Engineer: The residue that catches my eye is a tyrosine on one of the target's loops, right beside a helix of the binder. The target is a bacterial PD(D/E)XK endonuclease domain-containing protein, and the binder is a 70-residue minibinder.

Target sequence: MASEFYILSVLHRLGVDATLTLGNKKSVDILVVRHAGDAVTVDVKGVAGKYDWPADNIRMTPNHRHFIAFVSYEGSFQDPTLLPSVWLVPYEEVAQFTKQYQGRKNVSRAVLTKNGESYRNAWHLLIEDTSTS

Starting design: MTPEERESAELFERVLDKKESLKNYISEEDFLFISYYLAALENPEFPITEKEVKLEKRIYRRAKKVLEAQ

A model of the two together, with the target as the first chain:
């Protein structure tokens, strides 16, 4: 819940109509209405430390209106003066950041950090309609 | 979280912090397991199986010896 509230609080500060689903829909934590008739959904995945995000439940089915927010507190979860690290990644682009071992799948922190700079704090992906570009 | 799980989590976080210096002594697969284990401890939707509990104990002992040798 902490990560979901953080994402929501940022979106609200940016003037975006965002609502928590409160677990009413699996793998959708936040609904964002960007414009009339234009809505996107966000799954929020948070970890307290500097480690990977479990991704076994990510199905890799294309969905142009779904995003995953990867949140890390960098080992400082209990320190309210420090902001978490956030990557906002389109669902269909998550696969490039995954690694597998023994039937499990993680989103790799190392790969996301090295190759995912364009998704770091990419709040514009949730507030802009990119379908017209 | 049990005292044993907390002890493992603290050691495993030290291992991940030193990943580059330890990569010749700890396999990539073990690093991936360590990351999964830490995330699963805080996130009950991701299970830790009995096989993984046993694997955690083996990796913990090895990682502890590697860190002590540094």

Analyst: That is the target's Tyr51, which shares its loop with Asp52 and Pro54. The site also takes in Lys99, Tyr101 and Arg104 on strands, and the binder meets it mainly through its second helix. All structures and outcomes here are computed from modelled interfaces, not measured.

Engineer: The first step changes the binder's Glu28 to Gln and Phe46 to Tyr. What happens?

Analyst: Predicted binding is about the same, so the start remains the working design. Gln28, being uncharged, gives up the salt bridge to the target's Lys99. Phe46 lies against the target's Pro54 and Asn57, while Tyr46 keeps only Pro54. The pair could be individually neutral or could cancel out.

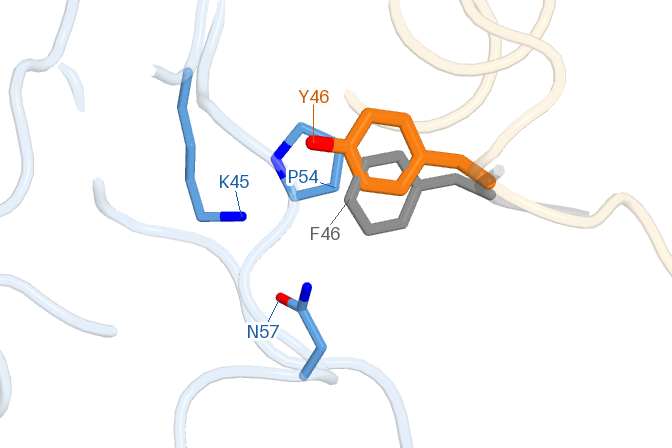
Phe46 to Tyr near the target's Lys45, Pro54 and Asn57, with the old side chain gray, the new one orange and target residues blue. Throughout, dashed lines are the polar contacts of just the one model drawn; only those that persist from model to model count as bonds in the text.

Engineer: What about Leu16 to Phe with Glu42 to Ala?

Analyst: The pair underperforms in silico and is dropped. Leu16, on the first helix, touches the target's Tyr51. Glu42, on the second, rests against the target's Val47, Ala48 and Tyr51, hydrogen bonding to Tyr51 and the Ala48 backbone. An alanine side chain cannot make those bonds, but the variant has no reliable pose, and Phe16 may share the blame.

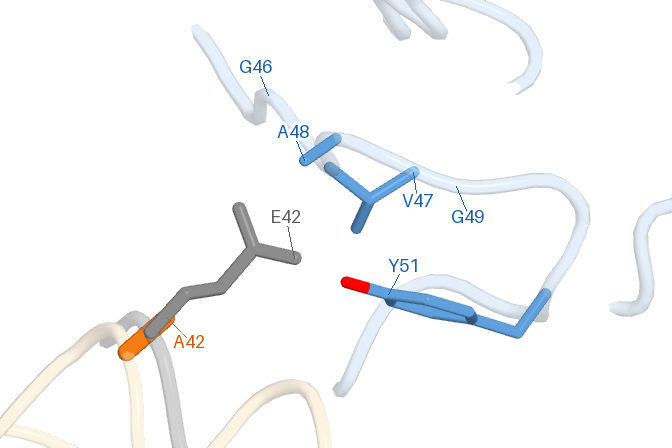
Glu42 to Ala, with the target's Val47, Ala48 and Tyr51.

Engineer: And Ser35 to Gly together with Ala39 to Leu?

Analyst: That is a predicted loss. In the working design, Ser35 meets the target's Asp52, and Ala39 sits against its Tyr51 and Pro54. Glycine tends to loosen a helix and leucine may be too bulky here, though the variant's placement is too uncertain to confirm either.

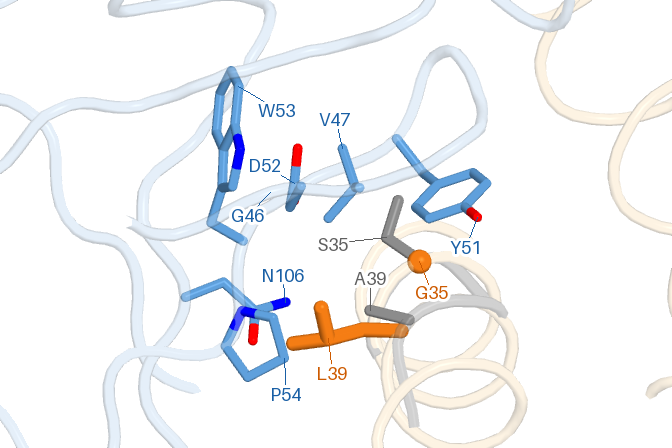
Ser35 to Gly and Ala39 to Leu, laid onto the earlier design's pose, near the target's Tyr51, Asp52 and Pro54.

Engineer: How does Phe46 to Met fare?

Analyst: Predicted binding is weaker, so Phe stays. No dependable pose emerges, but a flexible chain plausibly covers the target's Pro54 less well than a flat ring does.

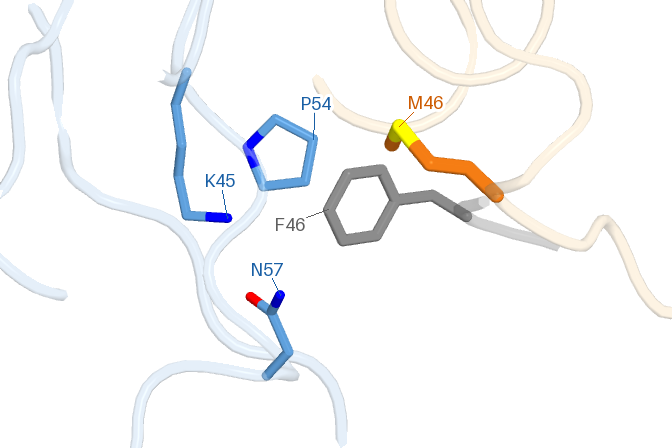
Phe46 to Met, with the target's Lys45, Pro54 and Asn57.

Engineer: Suppose Phe46 goes to Tyr by itself.

Analyst: It outperforms in silico and becomes the working design. This loop residue stays on the target's Pro54 and loses Asn57. Aromatic rings pair well with proline, though the contacts do not show why the hydroxyl helps. The result also suggests that Glu28 to Gln cancels this benefit in the first step.

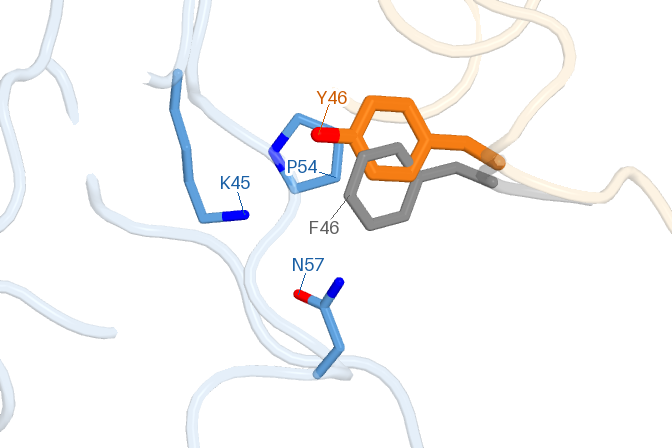
Phe46 to Tyr beside the target's Lys45, Pro54 and Asn57.

Engineer: What does Leu38 to Lys do?

Analyst: It brings a large predicted loss and is rejected. Leu38, on the second helix, lies against the target's Tyr51. The lysine variant cannot be placed with confidence, but I infer that this ring prefers a nonpolar neighbour to a charged one.

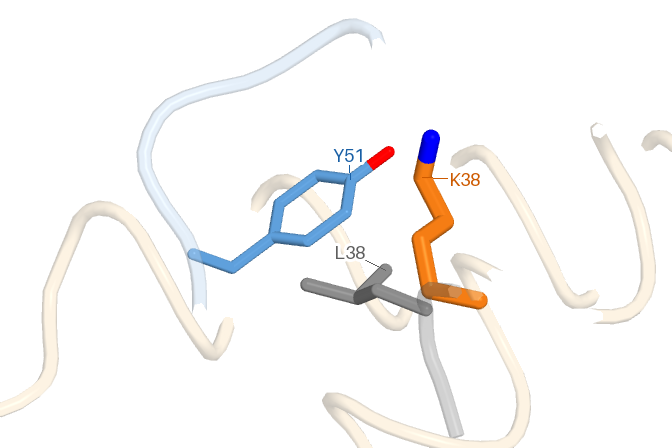
Leu38 to Lys next to the target's Tyr51.

Engineer: And Glu29 to Leu combined with Ala39 to Leu?

Analyst: Predicted binding is much weaker, again without a trustworthy pose, so neither is kept. Glu29 only grazes the target's Tyr101 in the working design, whereas Ala39 nestles against its Tyr51 and Pro54. Leu39 now appears in two losing variants, which hints at crowding without isolating it.

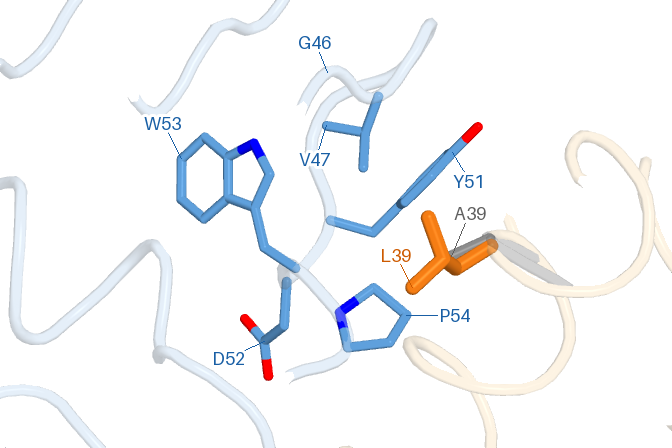
Ala39 to Leu, laid onto the earlier design's pose, with the target's Val47, Tyr51 and Pro54.

Engineer: What comes of Glu42 to Asn with Leu55 to Phe?

Analyst: They are predicted to destabilize the complex and are set aside. Asparagine is shorter than glutamate and may not reach the target's Tyr51 and Ala48 backbone. Leu55, on the third helix, merely brushes the target's Gln102. With the new pose unresolved, I cannot divide the loss between them.

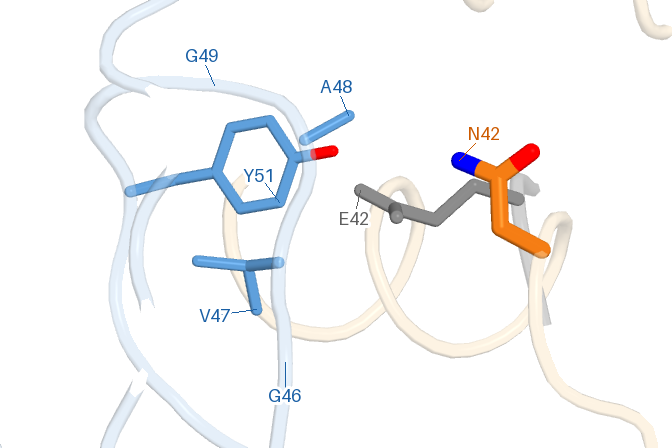
Glu42 to Asn, with the target's Val47, Ala48 and Tyr51.

Engineer: How about Leu32 to Phe?

Analyst: This is a predicted gain, and it joins the working design. Leu32, on the second helix, touches the target's Lys99 and Tyr101 and makes a backbone hydrogen bond with its Asn106. Phe32 keeps all that and spreads onto Gln100, Arg104, Lys105 and Asn106, so the broader ring probably fills this surface better.

Nearby, the binder's Phe33 and Tyr36 lose touch with the target's Tyr101, and Tyr36 loses its hydrogen bond to Arg104. The binder's Glu45 picks up a salt bridge to the target's Lys45.

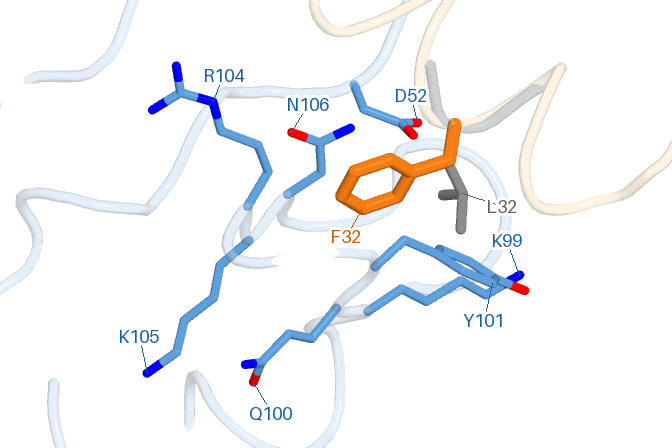
Leu32 to Phe among the target's Lys99, Gln100, Tyr101, Arg104, Lys105 and Asn106.

Engineer: Take Glu56 to Met and Glu68 to Asp, both on the third helix.

Analyst: Together they are predicted to stabilize the complex, and both are carried forward. Neither position contacts the target steadily, before or after. The binder's Phe33, however, now settles against the target's Tyr101, Gln102 and Arg104. The effect may be indirect, and neither mutation can claim it alone.

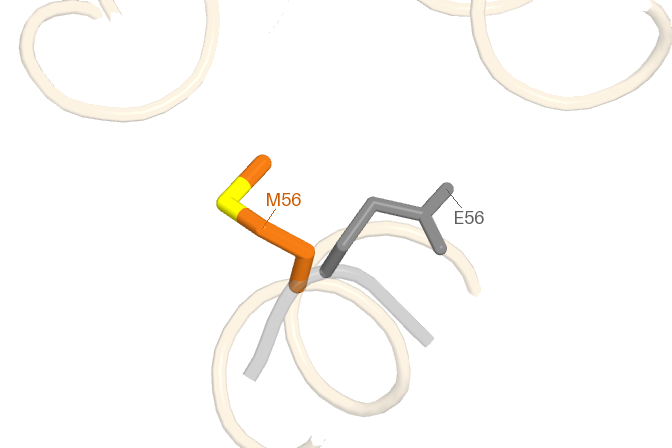
Glu56 to Met, with no target residue close enough to be drawn.

Engineer: What if Phe33 becomes Ile?

Analyst: It underperforms badly in silico, so Phe33 stays. The ring lies against the target's Tyr101, Gln102 and Arg104, while isoleucine holds no lasting contact. Being hydrophobic is apparently not enough, and the position seems to need the reach and flat face of a ring.

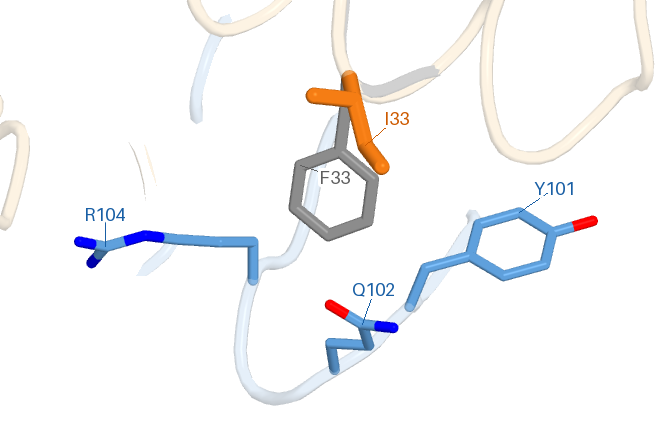
Phe33 to Ile, with the target's Tyr101, Gln102 and Arg104.

Engineer: And Ala39 to Gly alongside Tyr46 to Gln?

Analyst: The predicted loss is large, and both are discarded. Without its methyl group, position 39 only skims the target's Val47, Tyr51 and Pro54. Gln46 stays on Pro54 and adds hydrogen bonds to the target's Asn57 and Asp56 backbone. Elsewhere, the binder's Tyr36 reaches the target's Asn106, but Glu28 loses its salt bridge. The new polar bonds evidently do not make up for what is lost.

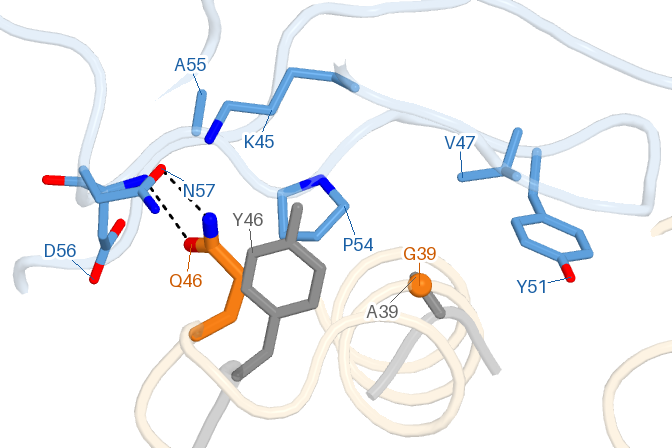
Tyr46 to Gln and Ala39 to Gly, near the target's Tyr51, Pro54, Asp56 and Asn57.

Engineer: At the same positions, what about Ala39 to Arg and Tyr46 to Ile?

Analyst: Far weaker binding is predicted, and the working design stands. Arg39 touches the target's Val47 and Pro54 but leaves Tyr51, while Ile46 remains on Pro54. Hydrogen bonds vanish between the binder's Phe32, Ser35 and Glu42 and the target's Asn106, Asp52 and Ala48, respectively. A long side chain may be nudging the helix away, though the missing ring at 46 could also matter.

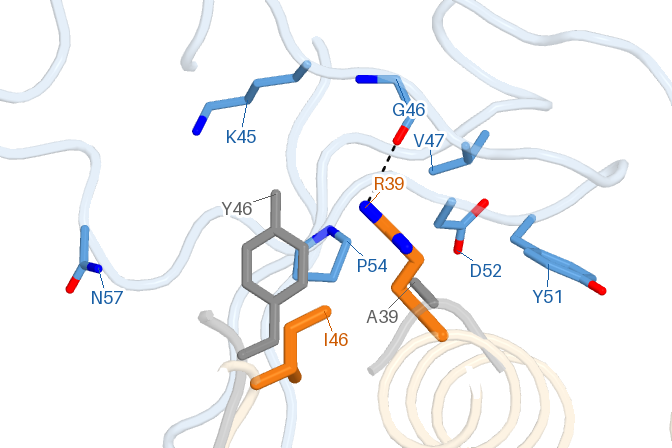
Ala39 to Arg and Tyr46 to Ile, with the target's Val47, Tyr51, Asp52 and Pro54.

Engineer: How do Tyr36 to Trp and Glu52 to Ile do?

Analyst: They are predicted to destabilize the complex severely and are not kept. Trp36 retains the target's Pro54 and Arg104, adding Asn106 and a hydrogen bond to Asp56, and the binder's Tyr46 gains a bond to the Pro54 backbone. But Ile52, on the third helix, cannot form glutamate's salt bridge with Arg104, and the binder's Pro47 loses its backbone bond to that arginine. Leaving Arg104 short of partners is a plausible cause, although tryptophan's bulk may contribute.

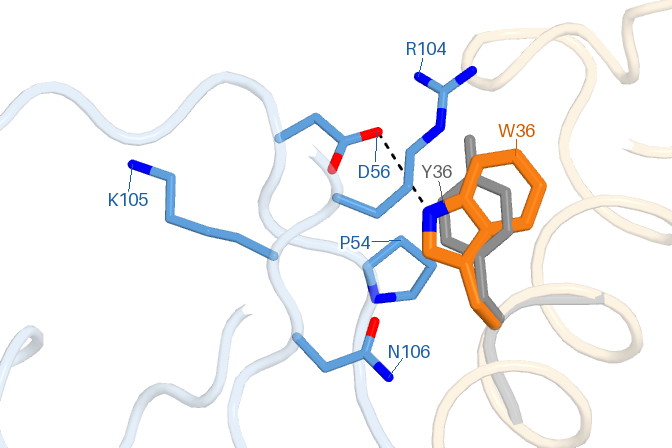
Tyr36 to Trp, with the target's Pro54, Asp56, Arg104 and Asn106.

Engineer: What about Asp17 to Glu?

Analyst: Predicted binding is essentially unchanged, and Asp17 stays. This first-helix position keeps its charge and has no steady target contact either way.

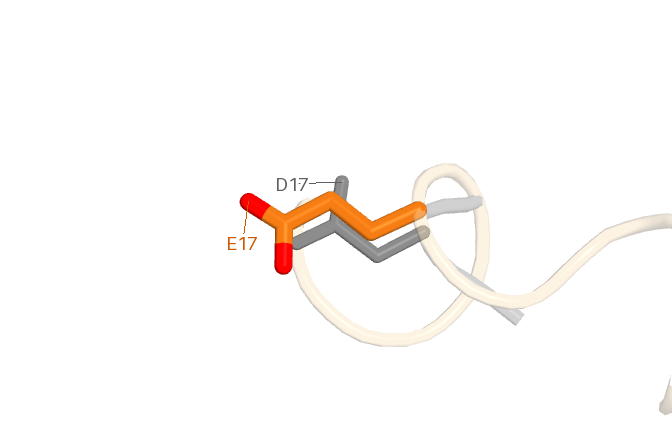
Asp17 to Glu, with no target residue near enough to be drawn.

Engineer: And Tyr46 to Met?

Analyst: It underperforms in silico, so Tyr remains. Both side chains touch the target's Pro54, so the contacts alone do not explain it. Methionine also falls short of phenylalanine here, which points to a preference for an aromatic ring.

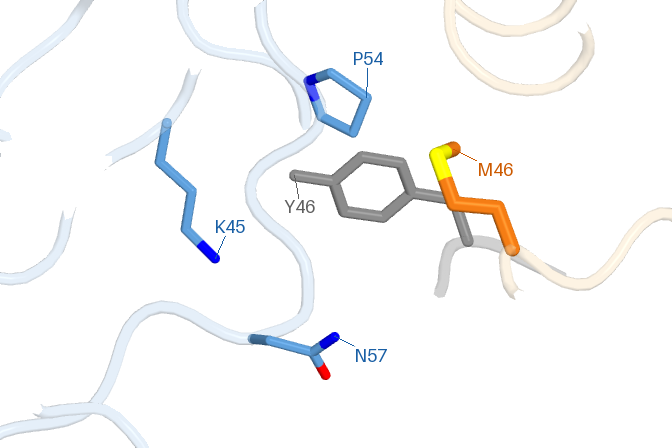
Tyr46 to Met beside the target's Lys45, Pro54 and Asn57.

Engineer: What happens with Glu28 to Tyr?

Analyst: A large predicted loss rules it out. Tyr28 rests on the target's Lys99 but cannot form the salt bridge. The binder's Glu29 and Ser35 also lose hydrogen bonds to the target's Gln102 and Asp52, and Phe33 slips off Arg104. Taken with the glutamine variant, this suggests the negative charge matters.

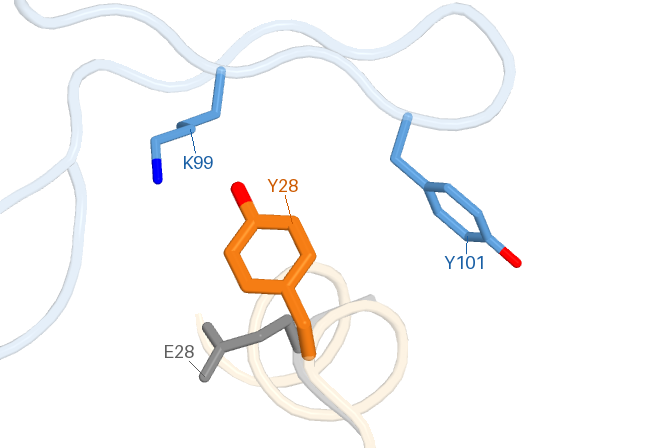
Glu28 to Tyr, with the target's Lys99 and Tyr101.

Engineer: So which design is best overall?

Analyst: The one carrying Leu32 to Phe, Phe46 to Tyr, Glu56 to Met and Glu68 to Asp. It far outperforms the start in silico, and its interface is modelled with confidence.

Final design: MTPEERESAELFERVLDKKESLKNYISEEDFFFISYYLAALENPEYPITEKEVKLMKRIYRRAKKVLDAQ

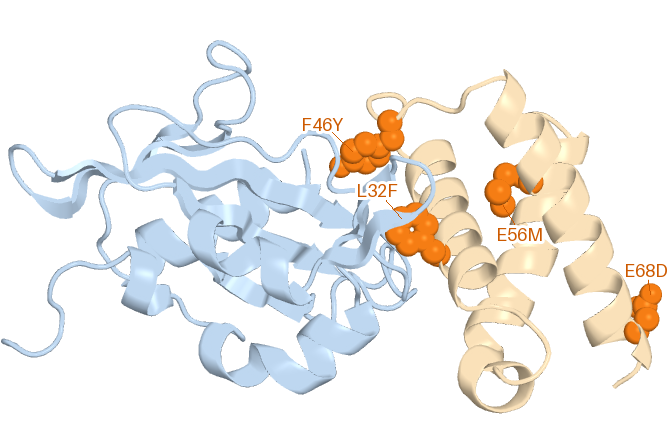
The whole final complex, with the target pale blue, the binder pale orange and the side chains that differ from the start as orange spheres.

Engineer: What does this target want from a binder?

Analyst: The predictions favor aromatic rings at binder positions 32 and 33, over the target's Tyr101 and Arg104, and at 46, preferably tyrosine, on its Pro54. They also favor nonpolar Leu38 against the target's Tyr51 and acidic Glu28 opposite its Lys99.

Less certainly, since these change only in pairs, they favor keeping the binder's small Ala39, its hydrogen-bonding Ser35 and Glu42 along the target's Tyr51 loop, and its Tyr36 and Glu52 beside the target's Arg104. They argue against a positive charge at 38, bulk or glycine at 39, replacing the rings at 33 and 46 with nonaromatic chains, and giving up a salt bridge for extra packing.